# A minibinder against an actinomycete cupin protein

The starting design is a 72-residue, three-helix minibinder that rests mainly its second helix against a cupin domain-containing protein from Actinomycetes. All structures and binding effects described here are computed, not measured.

Target sequence: MNIEPTISTVKNPPEQFAGDVWVDPIAAPHEADQRMTAALVRFAPGARTAWHSHARGQYLRVTAGVARFGDRDGTIIEVHPGQTLYTPPGQDHWHAAAPGCFMEHIALLESADDPADTTTWKEHITDDEYEGRRP

Starting design: RTEEERRQEVIRMLEEIKEKIKRAYKDGKISKDAYDYLMRSRNLIVAAFYTYGAADGARDLLEELSREVDAQ

Computed backbone of the complex, before any changes:
């Protein structure tokens, strides 16, 4: 057994995120038949992802602040520290800090067999989508 | 540079650093423990890149990792 390496925080790319988001990797596959990955993800107030999906689904454990998650049906779920959201494989969703709040979550997911297929990024969410306002 | 060109550069760097670590170990320049640490560091960067699409961030981390291999 060993302590995992610590690598520097990764700042979000503007192609997939609006506002300030930081990623600290926690875990990645060690053996060829392993798929588990994990990261700590921090959102400044008003920060949010674009629409995206994960080939093998994702668990999102909120650790601080107030999270907001949305889907294509217009459902928005508010999630608090100690709660875990599950997104099934292929479900388009977005993550955000709730208005006026920061947010921190652990993301737990399996990589796809081809790592390039793990996450499918799509368009940025609109302010109406973030606020829960129907177009 | 386009986003796709930046992504392809990162993909090349991921393979290059993997081979650099293997070579350093094969040449006796790093211990087994250093090899495992450096390879695990690379694997964390791989996961971050493919999950979050952070090409510029991943590039910076891979450059830092490459320097760490040289400093062993």
């Amino acid at each position: 057994m060993n302590i995992e390496p610590t690598i520097s925080t990764v700042k979000n790319p503007p192609e997939q995120f609006a506002g300030d988001v930081w990623v600290d990797p926690i875990a990645a596959p060690h053996e060829a038949d392993q798929r588990m990955t994990a990261a700590l993800v921090r959102f400044a107030p008003g920060a949010r992802t674009a629409w995206h999906s994960h080939a093998r689904g994702q668990y999102l454990r909120v650790t601080a602040g107030v999270a907001r998650f949305g889907d294509r049906d217009g459902t928005i779920i508010e999630v608090h520290p100690g709660q875990t959201l599950y997104t099934p494989p292929g479900q388009d969703h977005w993550h955000a800090a709730a208005p006026g709040c920061f947010m921190e979550h652990i993301a737990l997911l399996e990589s796809a067999d081809d790592p390039a297929d793990t996450t499918t990024w799509k368009e940025h969410i609109t302010d109406d989508e973030y606020e829960g306002r129907r177009p | 540079r386009t986003e796709e060109e930046r992504r392809q550069e990162v993909i090349r760097m991921l393979e290059e650093i993997k081979e650099k670590i293997k070579r350093a170990y094969k040449d006796g320049k790093i211990s087994k423990d250093a090899y495992d640490y450096l390879m695990r560091s690379r694997n964390l960067i791989v996961a971050a890149f493919y999950t979050y699409g952070a090409a510029d961030g991943a590039r910076d981390l891979l450059e830092e990792l490459s320097r760490e291999v040289d400093a062993q």

Along helix 2, binder R40 forms a salt bridge with target E4, and L44 lies among target P5, I7, P25 and A27. Further on, binder Y50 covers target P115 and A116, while Y52 meets target V23, A39 and V41. Helix 1 reaches target E15, and helix 3 meets target S8. Throughout, residues belong to the binder unless marked as the target's.

## Step 1. R6K/T51I

Computed binding goes up with R6K/T51I, and both swaps are kept. Near the end of helix 2, isoleucine preserves threonine's contact with target L109 and its backbone hydrogen bond to target T119, while also reaching target T37, S111 and T118. In helix 1, K6 gives up the salt bridge to target E15. That bridge seems dispensable, but neither swap can be credited separately.

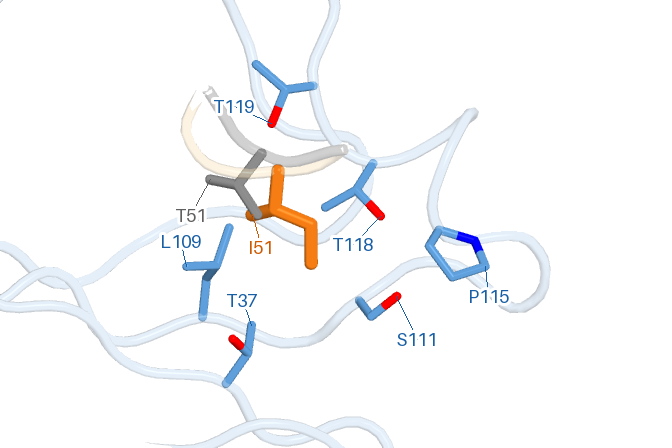
T51I, with the old side chain in gray, the new one in orange, and target residues including T37, L109 and T119 in blue. Dashes in these pictures mark polar contacts in a single prediction; the description keeps to bonds found in a majority of the models.

## Step 2. I45V/G53E

I45V/G53E is strongly disfavored by the calculation and is dropped. Beforehand, I45 in helix 2 only grazes target I7, and G53 in the following loop lies close to target Q16, F17 and W121. The variant cannot be placed reliably, so its contacts offer no explanation. Bringing a charge beside aromatic rings is one possible cost.

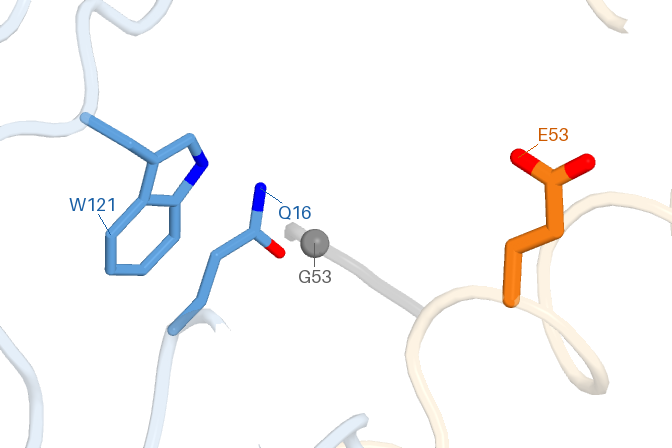
G53E near target Q16 and W121, with the variant superimposed on the earlier pose.

## Step 3. N43L/Y50T

N43L/Y50T is predicted to be very damaging, and the step 1 design stands. Both sites are in helix 2, where N43 hydrogen-bonds to target H30 and Y50 lies against target P115 and A116. Leucine lacks the polar amide, and threonine lacks the flat ring that suits a proline. Either loss could matter, although the variant's placement is too uncertain to tell.

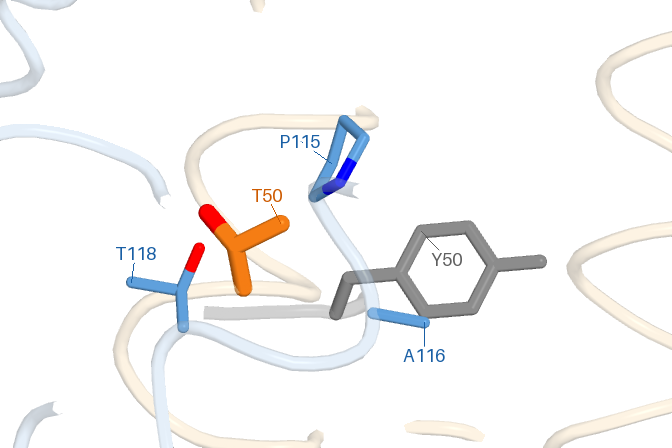
Y50T beside target P115, A116 and T118.

## Step 4. E3I/V46K/A54N

The calculation favors E3I/V46K/A54N, which becomes the best design so far. In the loop, A54 touches target V10, whereas asparagine hydrogen-bonds to the backbone of target K11 and rests on target P13. Binder I3 stays against target E15 without glutamate's like charge, and K46 loosens the contact with target P115. The new bond and the relief of repulsion are both plausible contributors.

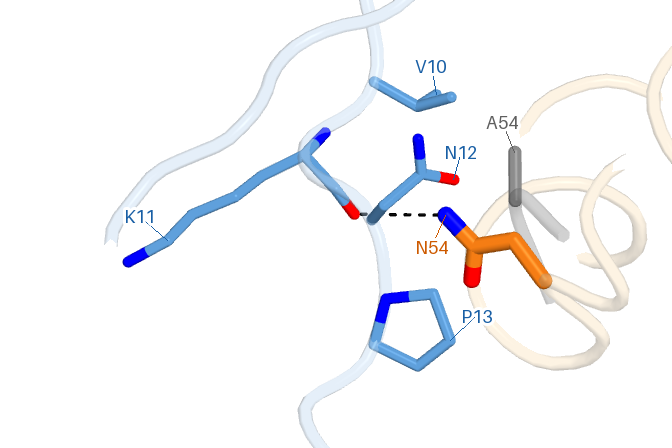
A54N alongside target V10, K11, N12 and P13.

## Step 5. S41I/Y52L

With S41I/Y52L, computed binding goes down sharply, so neither swap is retained. At the end of helix 2, Y52 spans target strand residues V23, A39 and V41, of which leucine reaches only the first. Binder I41 adds target I7 to serine's contact with target P5. Lost aromatic coverage may be responsible, as may the branched bulk at binder position 41; N43 also loses its hold on target H30.

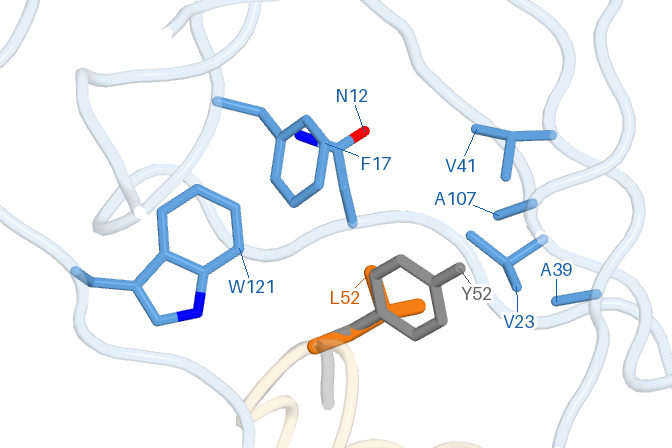
Y52L amid target residues including F17, V23, A39 and V41.

## Step 6. S41A/A48Y

S41A/A48Y is predicted to be advantageous and is carried forward. In helix 2, A48 hardly reaches target P25, but tyrosine extends to target V10 and V23 and hydrogen-bonds to target N12. A ring with a polar tip appears well suited to this nonpolar patch with an amide at its edge. Binder A41 keeps serine's contact with target P5, and its share of the gain is unresolved.

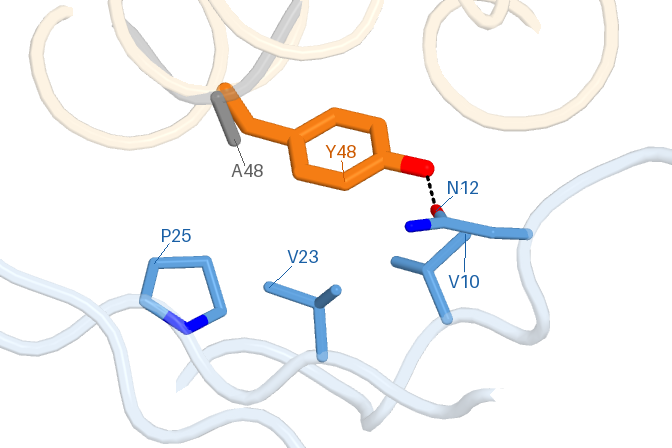
A48Y with target V10, N12, V23 and P25.

## Step 7. R40Y/Y48R/Y52L

The calculation heavily disfavors R40Y/Y48R/Y52L, leaving the step 6 design in place. Y40 still lies against target P5 and H30 but cannot form the salt bridge to target E4. R48 hydrogen-bonds to target N12 and the backbones of target V10 and V23, yet gives up the ring's packing there. L52 retains target F17 and V23 and adds a backbone bond to target W121. Extra hydrogen bonds apparently fail to offset the combined loss of a charge pair and the rings at 48 and 52.

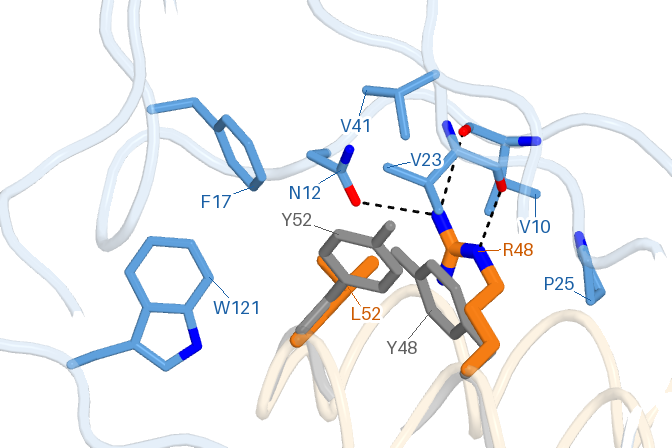
Y52L and Y48R among target residues including V10, N12, F17 and V23.

## Step 8. I17M/E64K

I17M/E64K is predicted to be tolerated, with no clear gain, and is not adopted. Position 17 in helix 1 has no persistent target contact with either side chain. In helix 3, lysine hydrogen-bonds to target S8 as glutamate does. A serine hydroxyl can both donate and accept, which may explain the indifference to charge.

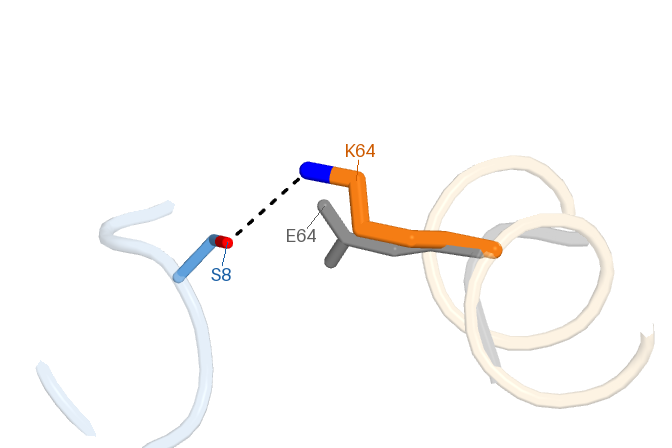
E64K next to target S8.

## Step 9. I3P/I51T

Computed binding is about unchanged by I3P/I51T, and the step 6 design remains the best so far. Binder position 3 has no stable contact before or after. Threonine at 51 loses target T37 but keeps target L109 and the backbone bonds to target T119 and W121. This suggests that the backbone at 51 matters more than isoleucine's extra nonpolar surface.

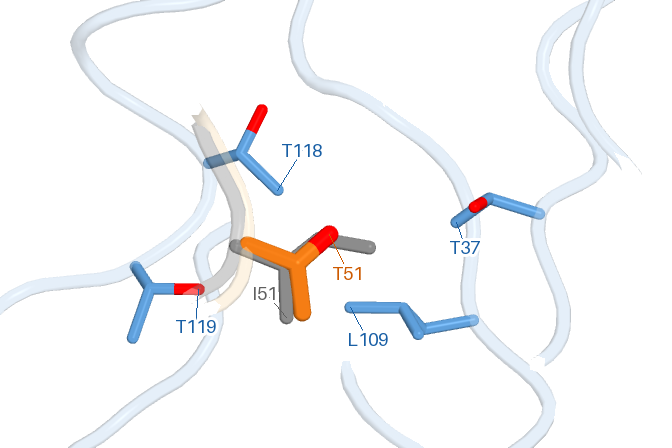
I51T with target T37, L109, T118 and T119.

## Step 10. A41I/Y48W

A41I/Y48W sends computed binding steeply down and is discarded. Tryptophan covers target V10, V23 and P25 but lacks tyrosine's hydrogen bond to target N12. I41 touches target P5, as alanine does, while binder N43 separates from target H30. The same separation accompanies I41 in step 5, hinting that bulk here shifts the helix, although neither step isolates it.

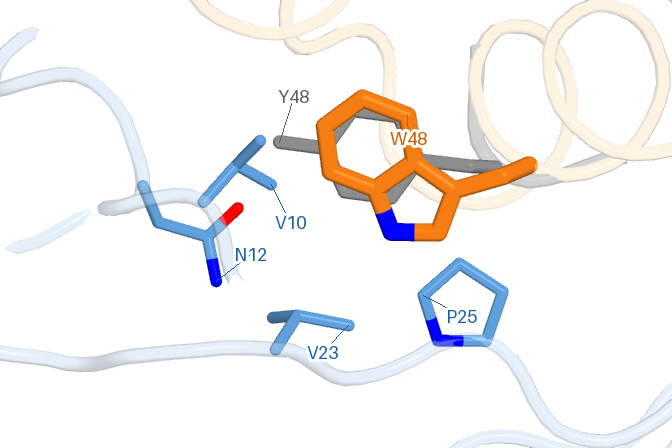
Y48W beside target V10, N12, V23 and P25.

## Step 11. Y37F/E64Y

Y37F/E64Y is roughly neutral in the calculation and is not kept. In helix 2, phenylalanine sits on target P5 just as tyrosine does, so the hydroxyl seems unnecessary. Y64 loses the hydrogen bond to target S8 and finds no lasting replacement, implying that this bond contributes little.

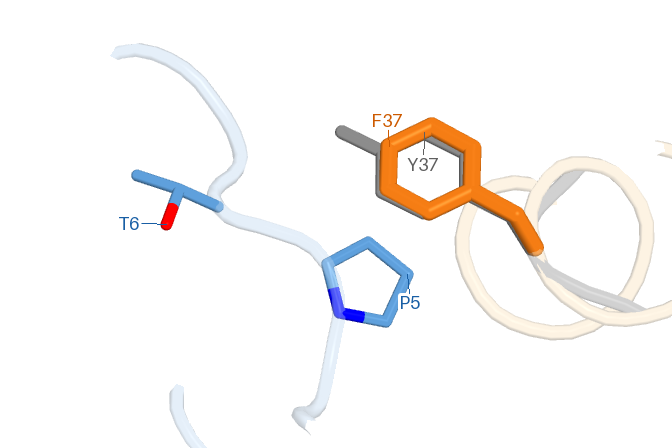
Y37F near target P5 and T6.

## Step 12. I17M/G53L

I17M/G53L is favored by the calculation and becomes the best design so far. Where the loop glycine only skims target W121, leucine settles against it, a natural pairing of an aliphatic side chain with an indole. Binder R40 also gains contact with target N2 and a bond to the backbone of target I3. M17 still has no regular target partner and is part of a neutral pair in step 8, so the contacts point toward L53, though it is never tested alone.

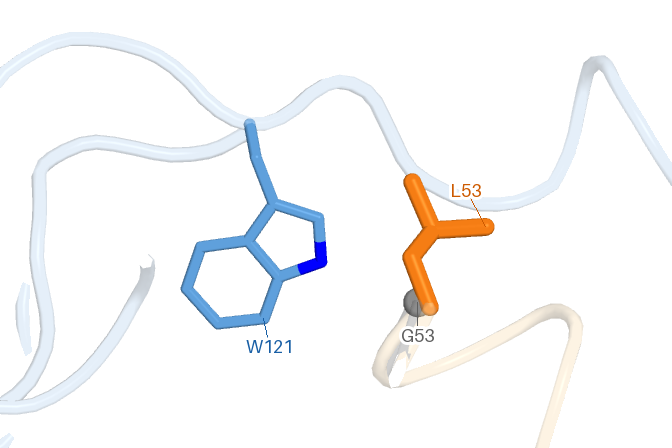
G53L beside target W121.

## Step 13. I51P/L61M

Computed binding goes down with I51P/L61M, and both swaps are dropped. Proline keeps target L109 and the backbone bond to target W121 but loses the one to target T119, perhaps because its ring constrains the helix end. In helix 3, M61 retains leucine's contacts with target I7 and V10 while trading target S8 for target P25. Either swap could carry the cost.

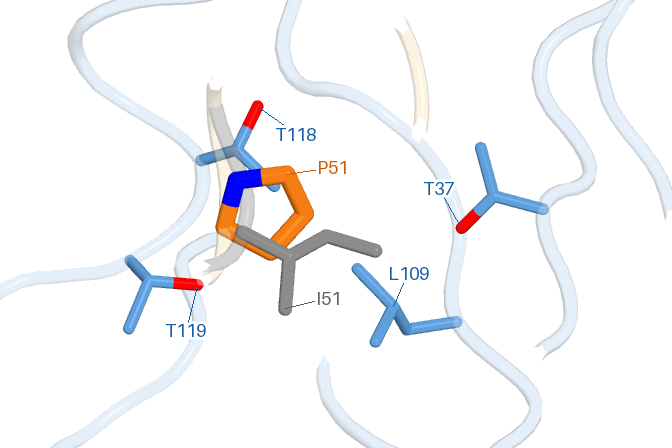
I51P with target T37, L109, T118 and T119.

## Step 14. Y50D/L61G

Y50D/L61G is predicted to be severely damaging and is set aside. Aspartate still touches target P115 but loses target A116, placing a charge where a ring had covered nonpolar surface. Glycine abandons all of L61's packing against target I7, S8 and V10, and may also destabilize helix 3. The combined loss of packing is a likely explanation.

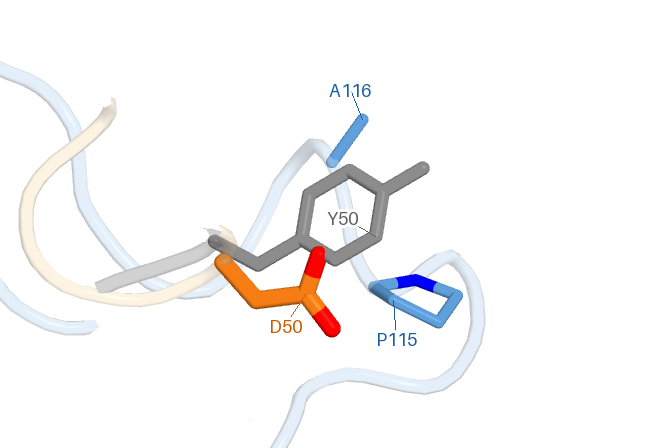
Y50D next to target P115 and A116.

## Step 15. L44V/N54L

The calculation strongly disfavors L44V/N54L, so the step 12 design stays. L44 fills a hollow lined by target P5, I7 and P25 through A28, whereas the shorter valine reaches only target I7. Binder L54 shifts from target P13 to target Q16 and F17, forfeiting asparagine's bond to the backbone of target K11. Both the underfilled hollow and the missing bond may contribute.

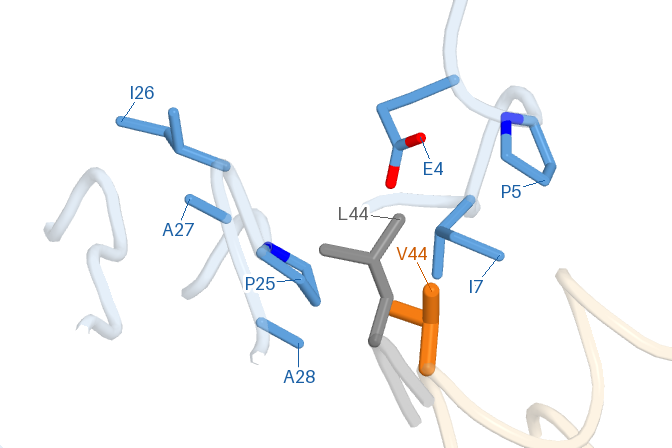
L44V among target residues including P5, I7, P25 and A27.

## Step 16. L44Y/L61M

L44Y/L61M is predicted to be damaging and is not carried forward. Tyrosine keeps leucine's partners and adds hydrogen bonds to target E4 and the backbone of target I26. However, M61 retains only target V10, and binder R40 loses its contacts with target N2 and I3. The richer contacts at 44 do not explain the decline; disturbed neighbors or thinner packing at 61 might.

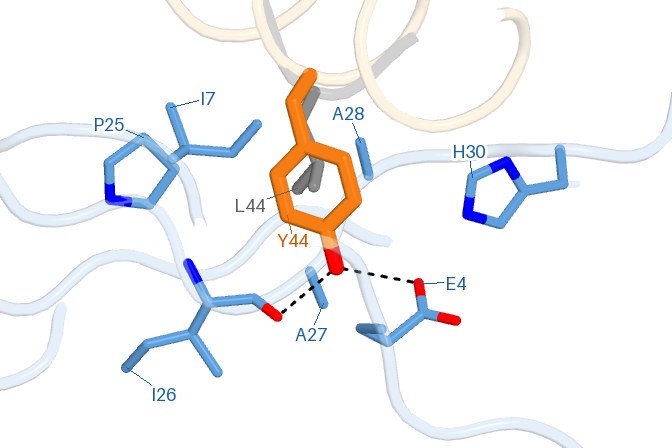
L44Y with target residues including E4, I7, I26 and H30.

## Step 17. N43L/L44F

Computed binding falls a long way with N43L/L44F, and the pair is rejected. L43 cannot hydrogen-bond to target H30 and now only brushes it. F44 keeps most of leucine's partners but exchanges target P25 for target E4, whose salt bridge with binder R40 disappears. Together, the swaps appear to disrupt the polar rim of the hollow.

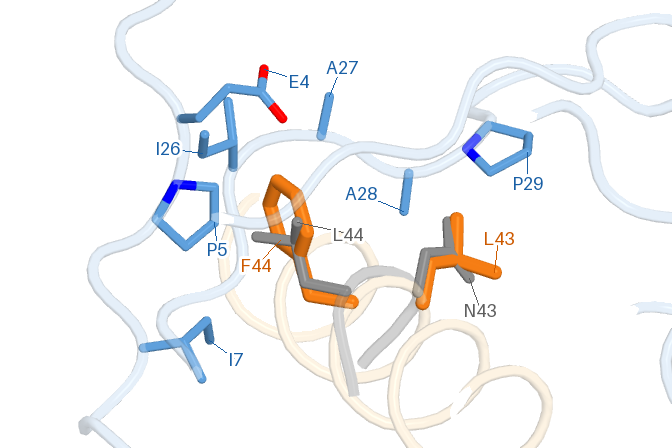
L44F and N43L near target residues including E4, P5, A28 and P29.

## The final design

The overall best is the step 12 design, which carries E3I/R6K/I17M/S41A/V46K/A48Y/T51I/G53L/A54N. Its predicted binding is far better than that of the starting design, and its interface is modelled with confidence.

Final sequence: RTIEEKRQEVIRMLEEMKEKIKRAYKDGKISKDAYDYLMRARNLIKAYFYIYLNADGARDLLEELSREVDAQ

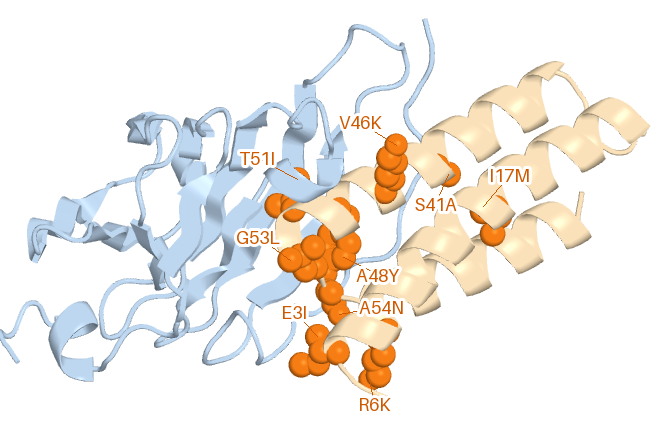
The final complex, with the target in pale blue, the binder in pale orange, and side chains that differ from the start as orange spheres.

## What this target wants from a binder

The predictions favor a helix with a closely fitted nonpolar face and polar groups at its edges. Because the swaps come in groups, preferences at single positions are inferences. At the center, leucine at 44 fits between target P5, I7 and P25 through A28. Tyrosine at 48 combines packing with a bond to target N12, tyrosine at 50 covers target P115 and A116, and tyrosine at 52 meets target F17 and V23.

Around this core, the favored design pairs R40 with target E4, N43 with target H30, and N54 with the backbone of target K11. It keeps position 41 small and sets leucines at 53 and 61 against target W121 and target I7 and V10, respectively. Position 51 accepts isoleucine or threonine with its backbone bonds intact, 37 accepts tyrosine or phenylalanine, and 64 is permissive.

The predictions disfavor combinations that shrink L44 or make it aromatic, put isoleucine at 41 or proline at 51, replace the central tyrosines or L61, or remove the polar partnerships at 40, 43 and 54. The same holds for glutamate at 53 with valine at 45. Added contacts seem to help predicted binding only when these core interactions survive.